# Designing a minibinder against a Waddlia chondrophila DUF952 protein

A tryptophan, set beside a tyrosine in a helix, is the most distinctive residue of this site on the DUF952 domain-containing protein from Waddlia chondrophila. A script made changes to a 64-residue minibinder against it, building each variant on the best design so far, the current lead. Every structure and binding outcome here is a computational prediction, and none was measured.

Target sequence: MRNKMTPQYLYKILPVENWKKSRGMDSAKLTDADQDFIHFAREDQLDRIVGKYWDKVPEYVILKIDIAKLPGKLIFEANPGGENKYYHLYGGSIPLEAVIESKIIKK

Starting binder: SVLRALRRYFGDREARAFLRWLRRNPAYLNELKEYLYYGSREGFREALREFRRAYRRWLRRRRR

This is the structural model for those sequences.
């Protein structure tokens, strides 16, 4: 009876270097921006995020994440003063097995 | 945290002063958080330069 609005997939945008370094790890190597909790995007948020915040970055990766494989607690919330809500993962990680697709973007 | 990110670019005293100004201007603070959490380091640095200019303009007006 849970709300079916929770997506099956979430997305993580990372520098290519972080993704390459993940190769020798059990989980994706995140930046210090995710130190307190992990920040995800929904699929429908990608165009805005890429267009606004990654526009001038020549190379990055977009990871498609199977949320069923994530440890921790997902919370859908906005920052104070903001209108955009995002999924945040508390007390968890992104196991490499949860990464079902990776797409490197080169400009 | 935002303060930790600001200390990458300022001394501790200036970072705290800038953060106090950002807290009085929640639209700027929220936008800077968007760059920090959902954008690249390059984008954050650019946004920070822009917002710092607004802060410095505000400081000059207070002194006059």
């Amino acid at each position: 009876m849970r709300n079916k609005m929770t997506p099956q997939y979430l997305y993580k945008i990372l520098p290519v270097e972080n993704w390459k370094k993940s190769r020798g790890m059990d989980s994706a190597k995140l930046t210090d921006a995710d130190q307190d909790f992990i920040h995800f995007a929904r699929e429908d948020q990608l165009d805005r995020i890429v267009g606004k915040y990654w526009d001038k970055v020549p190379e990055y990766v977009i990871l498609k994440i199977d949320i069923a494989k994530l440890p921790g607690k997902l919370i859908f919330e906005a920052n104070p003063g903001g209108e955009n809500k995002y999924y945040h993962l508390y007390g968890g990680s992104i196991p490499l097995e949860a990464v079902i697709e990776s797409k490197i973007i080169k400009k | 945290s935002v303060l930790r990110a600001l200390r990458r670019y300022f001394g501790d005293r200036e970072a705290r002063a800038f953060l106090r100004w950002l807290r009085r201007n929640p639209a700027y603070l929220n936008e800077l958080k968007e760059y920090l959490y959902y954008g690249s380091r390059e984008g954050f640095r650019e946004a920070l330069r822009e917002f710092r200019r607004a802060y410095r303009r505000w400081l000059r007006r207070r002194r006059r």

## 1. N30Q, E31K, S40D

The predicted effect of N30Q, E31K and S40D was strongly negative, and the variant could not be placed reliably. In the starting binder, Asn30 had grazed target Gly81 and Gly82, Glu31 had formed a salt bridge with target Lys52, and Ser40 had rested on target Trp54. Lysine facing lysine, or a carboxylate against the tryptophan, could have been costly.

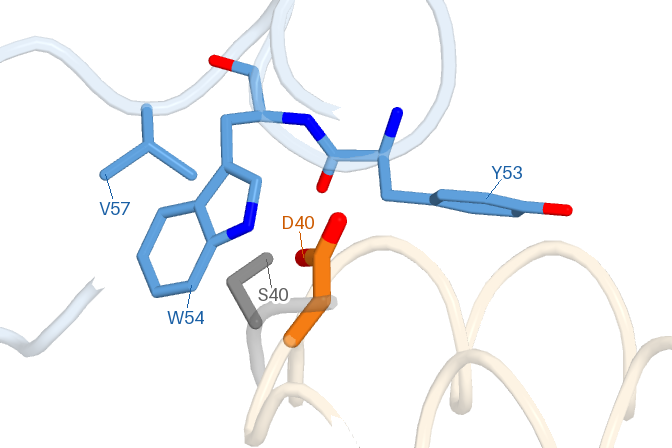
S40D laid onto the earlier pose near target Tyr53, Trp54 and Val57, with the old side chain gray, the new one orange and target residues blue. Throughout, dashed lines are the polar contacts of just the one model drawn; the text follows the consensus of the predictions, so the two can differ.

## 2. R4Y, Y37H, R41H

Together, R4Y, Y37H and R41H were inferior by the score, with no dependable binding geometry. Binder Arg4 had hydrogen-bonded to target Gln35 and binder Tyr37 had lain against target Ala33 and His39, while binder Arg41 had no steady partner. Disturbing the first two may have mattered, but the causes could not be separated.

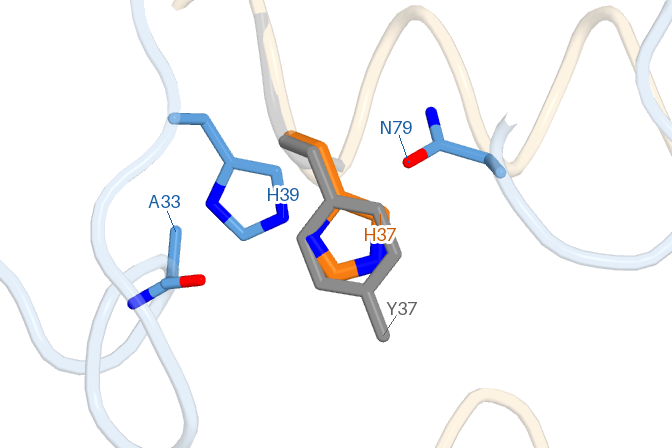
Y37H near target Ala33, His39 and Asn79.

## 3. G39L

G39L alone was predicted to destabilize the complex greatly, leaving its arrangement uncertain. Binder Gly39 sat in the loop after helix 3, just brushing target Tyr53 and Trp54. Glycine fits tight spaces and allows backbone angles that other residues resist, so leucine probably crowded the target or strained the turn.

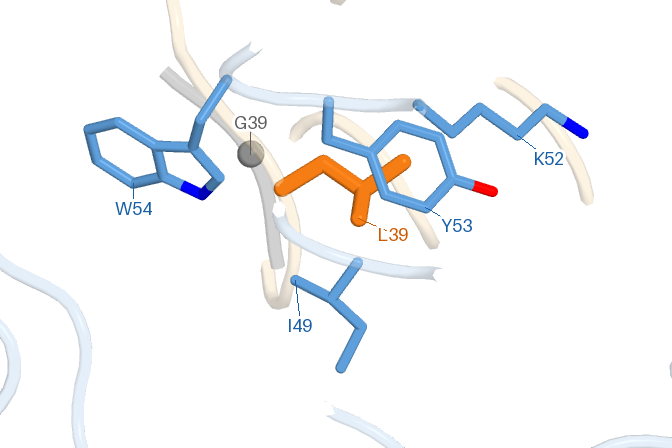
G39L laid onto the earlier pose near target Ile49, Lys52, Tyr53 and Trp54.

## 4. E34N, Y37L, G39R

The variant carrying E34N, Y37L and G39R was far inferior by the score and found no convincing placement. Binder Glu34, in helix 3, had paired with target Arg48 and both hydrogen-bonded to and pressed against target Tyr53 and Tyr86. Shorter, neutral asparagine cannot make that salt bridge. Binder Tyr37 was also gone, though, and replacing Gly39 might have been enough by itself.

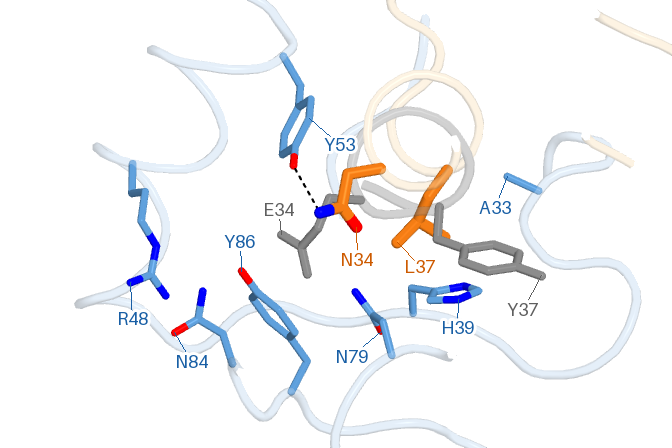
E34N and Y37L near target His39, Arg48, Tyr53 and Tyr86.

## 5. Y38H, S40V, R41Y

Y38H, S40V and R41Y had a large negative predicted effect, and no trustworthy pose emerged. Binder Tyr38 had nestled against target His39 and Tyr86, hydrogen-bonding to target His88 and, through its backbone, to target Trp54. Histidine may have been too short to fill that space, although the two accompanying changes clouded the result.

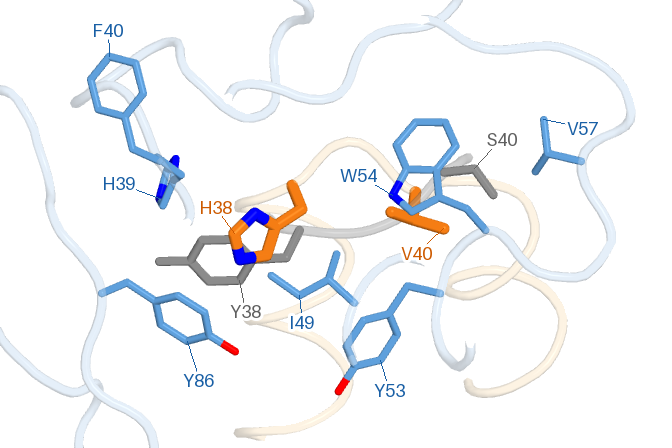
Y38H and S40V laid onto the earlier pose near target His39, Trp54 and Tyr86.

## 6. N30G, Y35H, L36W

N30G, Y35H and L36W, all in helix 3, were predicted to stabilize the complex, and this variant became the current lead. Binder Trp36 lay against target Asp32 and Ala33, where leucine had only skimmed Ala33. Binder His35 kept the tyrosine's contact with target Tyr53, and Gly30 had no steady partner.

Elsewhere, binder Ser40 gained hydrogen bonds to the backbone of target Tyr53, while binder Glu31 lost its salt bridge. The broad tryptophan ring plausibly helped, but was never tested alone.

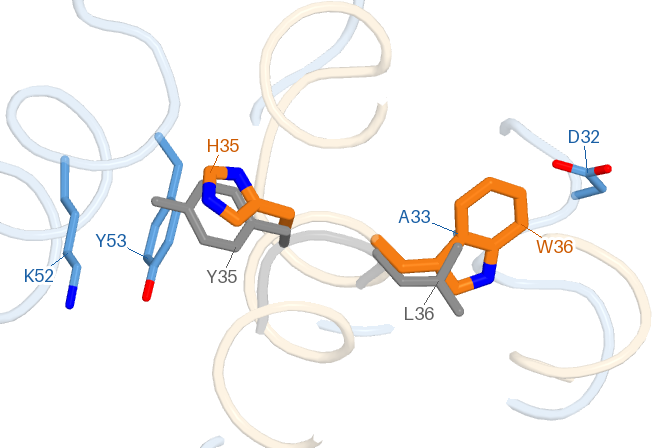
Y35H and L36W near target Asp32, Ala33, Lys52 and Tyr53.

## 7. S40P, R41A, L48V

The predicted effect of S40P, R41A and L48V was neutral, so none was kept. Binder Pro40 traded serine's hydrogen bonds for packing against target Tyr53, Trp54 and Val57. Binder Ala41 gave up the salt bridge that Arg41 made with target Asp32 in the current lead, while the binder's Glu31 regained target Lys52. Position 48 made no steady contact either way. Gains and losses may have cancelled.

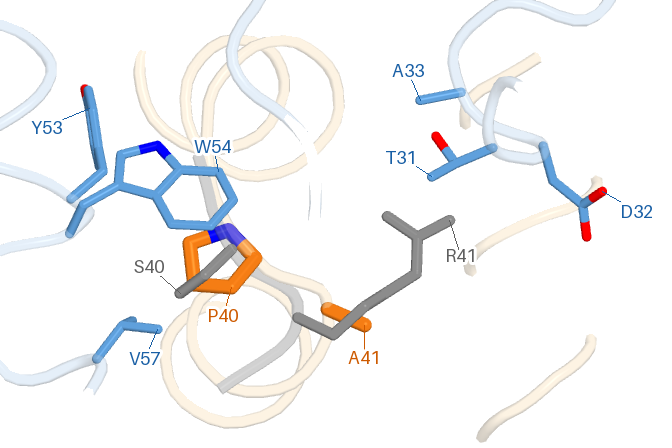
S40P and R41A near target Asp32, Tyr53, Trp54 and Val57.

## 8. Y38E, R41K, E46K

With Y38E, R41K and E46K, the score was far inferior and the binder's position was unresolved. A charged group replaced the well-packed ring of binder Tyr38, probably a poor exchange. Binder Arg41 had paired with target Asp32, and reversing the charge of binder Glu46 ruled out its salt bridge with target Lys56.

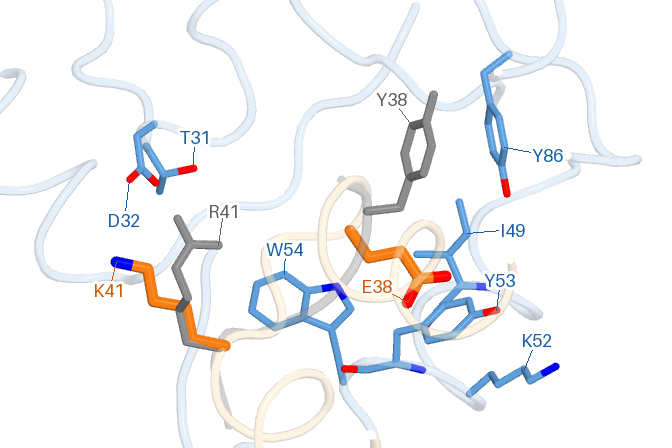
Y38E and R41K laid onto the earlier pose near target Asp32, Ile49 and Tyr86.

## 9. K33Y

K33Y had a positive predicted effect and was carried forward. Binder Lys33 had hydrogen-bonded to the backbone of target Pro80, whereas tyrosine packed against that proline. Binder Leu29 also settled onto target Pro80 and Gly81, and the Glu31 salt bridge returned.

Aromatic rings pair well with proline, which may explain the gain from this single change. It came despite binder Tyr38 losing its hydrogen bond to target His88, and binder Ser40 losing those to target Tyr53.

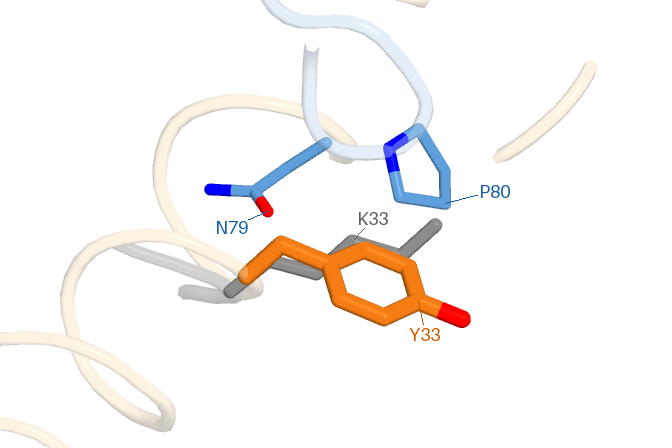
K33Y near target Asn79 and Pro80.

## 10. L19M

L19M left the score essentially unchanged and was not adopted. Neither side chain at this helix 2 position made steady contact with the target. Binder Ser1 lost a backbone hydrogen bond to target Asp36, apparently at little cost.

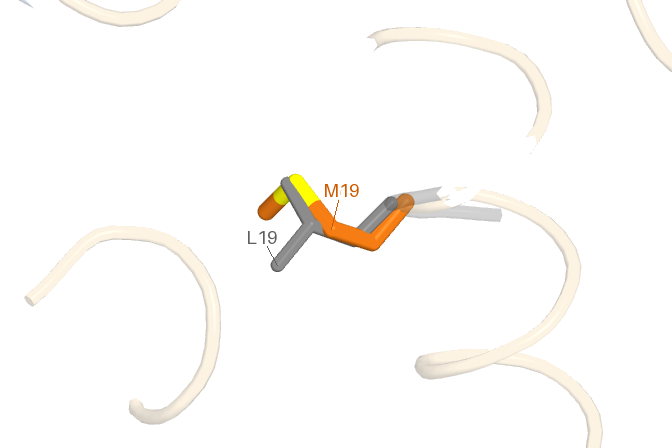
L19M, with no target residue close enough to be drawn.

## 11. R8K, E34K, Y38F

R8K, E34K and Y38F were predicted to destabilize the complex severely, and gave no reliable model of it. Binder Arg8 had paired with target Asp32. Lysine at binder position 34 would bring a positive charge toward target Arg48, and phenylalanine lacks the hydroxyl with which binder Tyr38 now reached the backbone of target Phe40. Either could have contributed.

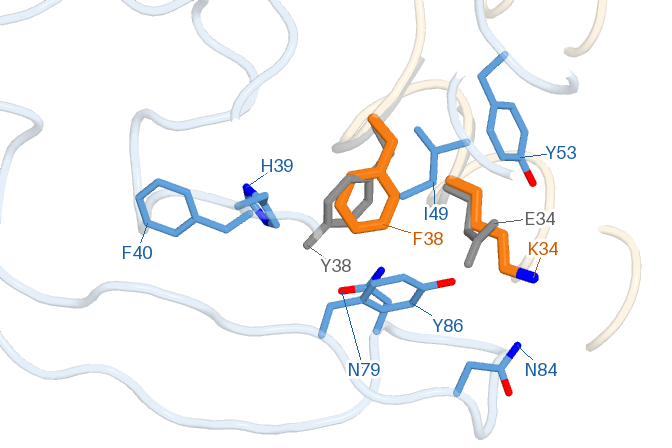
Y38F and E34K near target His39, Phe40, Tyr53 and Tyr86.

## 12. L29D, Y37R, Y38F

For L29D, Y37R and Y38F, the predicted effect was sharply negative, with the binding mode left in doubt. Charges replaced binder Leu29, which had covered target Pro80 and Gly81, and binder Tyr37, which had touched target Phe37, His39 and Asn79. Y38F appeared here as in variant 11, casting suspicion on the missing hydroxyl without isolating it.

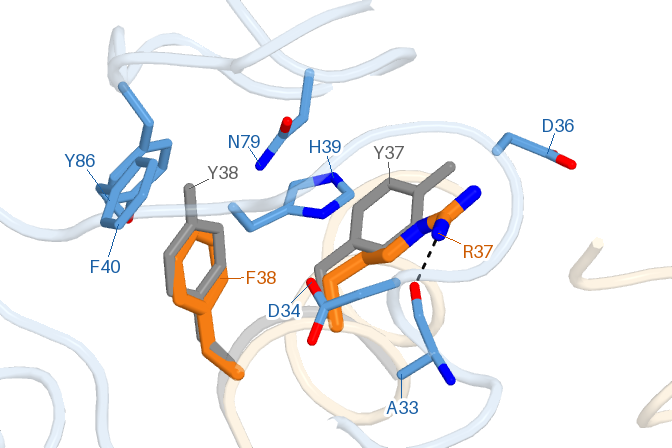
Y38F and Y37R near target His39, Phe40, Asn79 and Tyr86.

## 13. E34D, Y38M, G39A

E34D, Y38M and G39A together were far inferior by the score. Binder Asp34 touched target Tyr53 and hydrogen-bonded to target Asn79, but lacked glutamate's links to Arg48 and Tyr86, suggesting that length mattered as well as charge. Binder Met38 packed against target His39, Tyr53 and Tyr86 but no longer reached Phe40 or Ile49.

Binder Ala39 met target Tyr53 and binder Tyr37 met target Pro80, while the binder's N-terminal region lost its bonds to target Asp32 and Asp36.

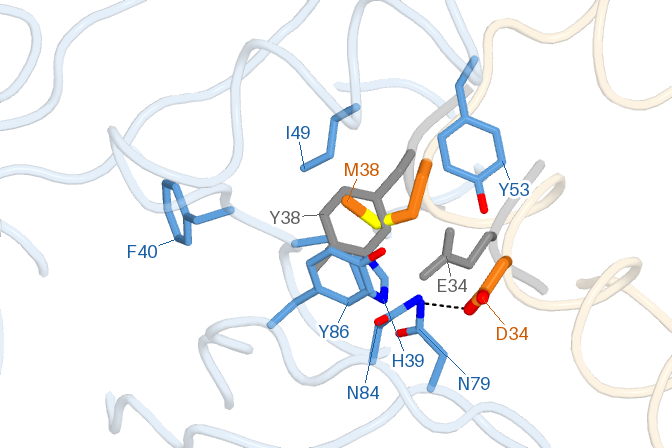
Y38M and E34D near target Phe40, Tyr53, Asn79 and Tyr86.

## 14. Y37A, S40P, L48V

The combination of Y37A, S40P and L48V was predicted to stabilize the complex and became the current lead. Binder Ala37 kept only the contact with target His39. Binder Tyr33 now packed against target His39 and Asn79 and hydrogen-bonded to the histidine, perhaps using room that Tyr37 had vacated.

Binder Pro40 extended serine's contact with target Trp54 to Tyr53 and Val57, Val48 had no steady partner, and Trp36 lost touch with target Asp32. S40P and L48V had also appeared in the neutral variant 7, but with R41A and on an earlier lead, so no single change could be credited.

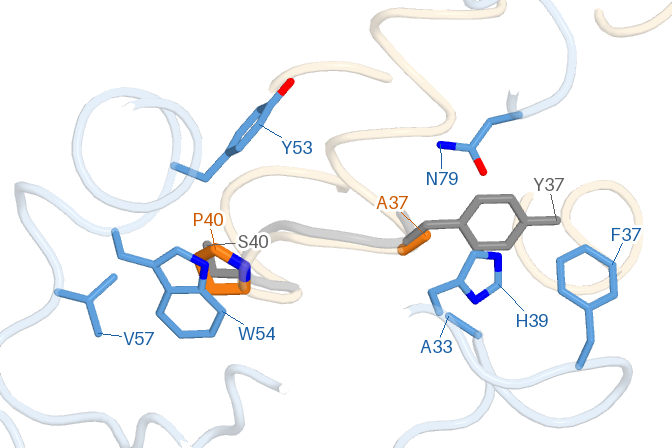
Y37A and S40P near target His39, Tyr53, Trp54, Val57 and Asn79.

## 15. R8P, G30V, Y38Q

R8P, G30V and Y38Q had a negative predicted effect. Binder Pro8 forfeited the salt bridge with target Asp32 and may have disturbed helix 1. Binder Gln38 still touched target Ile49 and Tyr86 but let go of His39 and Phe40, and binder Glu34 stopped packing on target Tyr86. New contacts from binder Val30 to target Gly81 and Gly82, and from binder Pro26 to Gly81, apparently did not compensate.

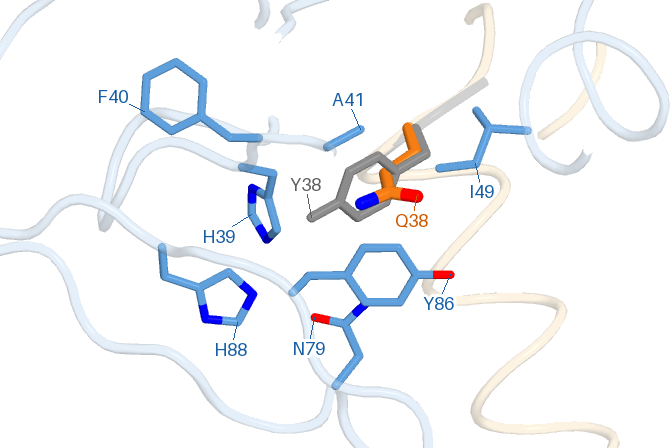
Y38Q near target His39, Phe40, Ile49 and Tyr86.

## 16. E42S

E42S was predicted to leave the complex about as stable as before, and the current lead stood. Neither residue at this helix 4 position engaged the target steadily, which fits the lack of change.

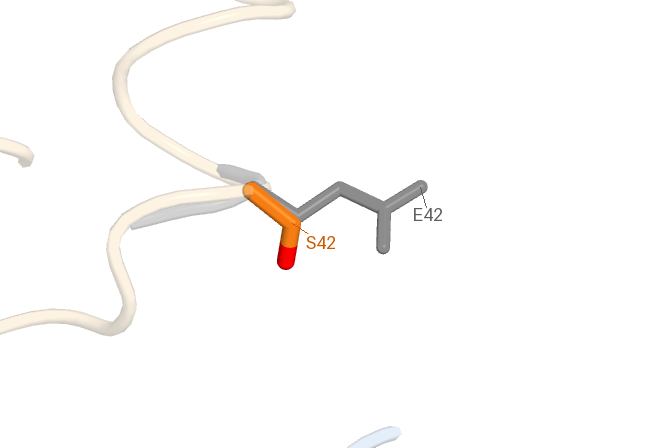
E42S, with no target residue near enough to be drawn.

## What this target wants from a binder

Variant 14 was the best overall, far superior to the start by the score and with a confidently predicted interface. It carried N30G, K33Y, Y35H, L36W, Y37A, S40P and L48V.

Final binder: SVLRALRRYFGDREARAFLRWLRRNPAYLGELYEHWAYGPREGFREAVREFRRAYRRWLRRRRR

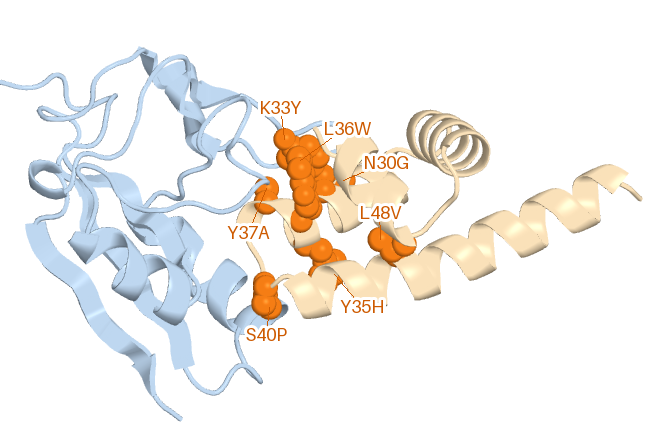
The whole final complex, with the target pale blue, the binder pale orange and side chains that differ from the start shown as orange spheres.

The predictions favor an interface built on binder helix 3 and the following loop. At its center they favor Glu34, with the charge and reach to engage target Arg48, Tyr53 and Tyr86, and Tyr38, whose ring fits among target His39, Phe40, Ile49 and Tyr86. Every variant that replaced either scored lower, though always alongside other changes.

Single changes support tyrosine at binder position 33, against target Pro80, and glycine at 39. With less certainty, the models favor a small residue at 37, tryptophan at 36 against target Ala33, leucine at 29 on the target's proline and glycine loop, and proline at 40 against target Tyr53, Trp54 and Val57. At the rim, binder Arg8 and Arg41 complement target Asp32, and binder Glu31 complements target Lys52.

The predictions argue against bulk at binder position 39, shortening Glu34, swapping out Tyr38, reversing paired charges, and putting charged groups where nonpolar surfaces pack.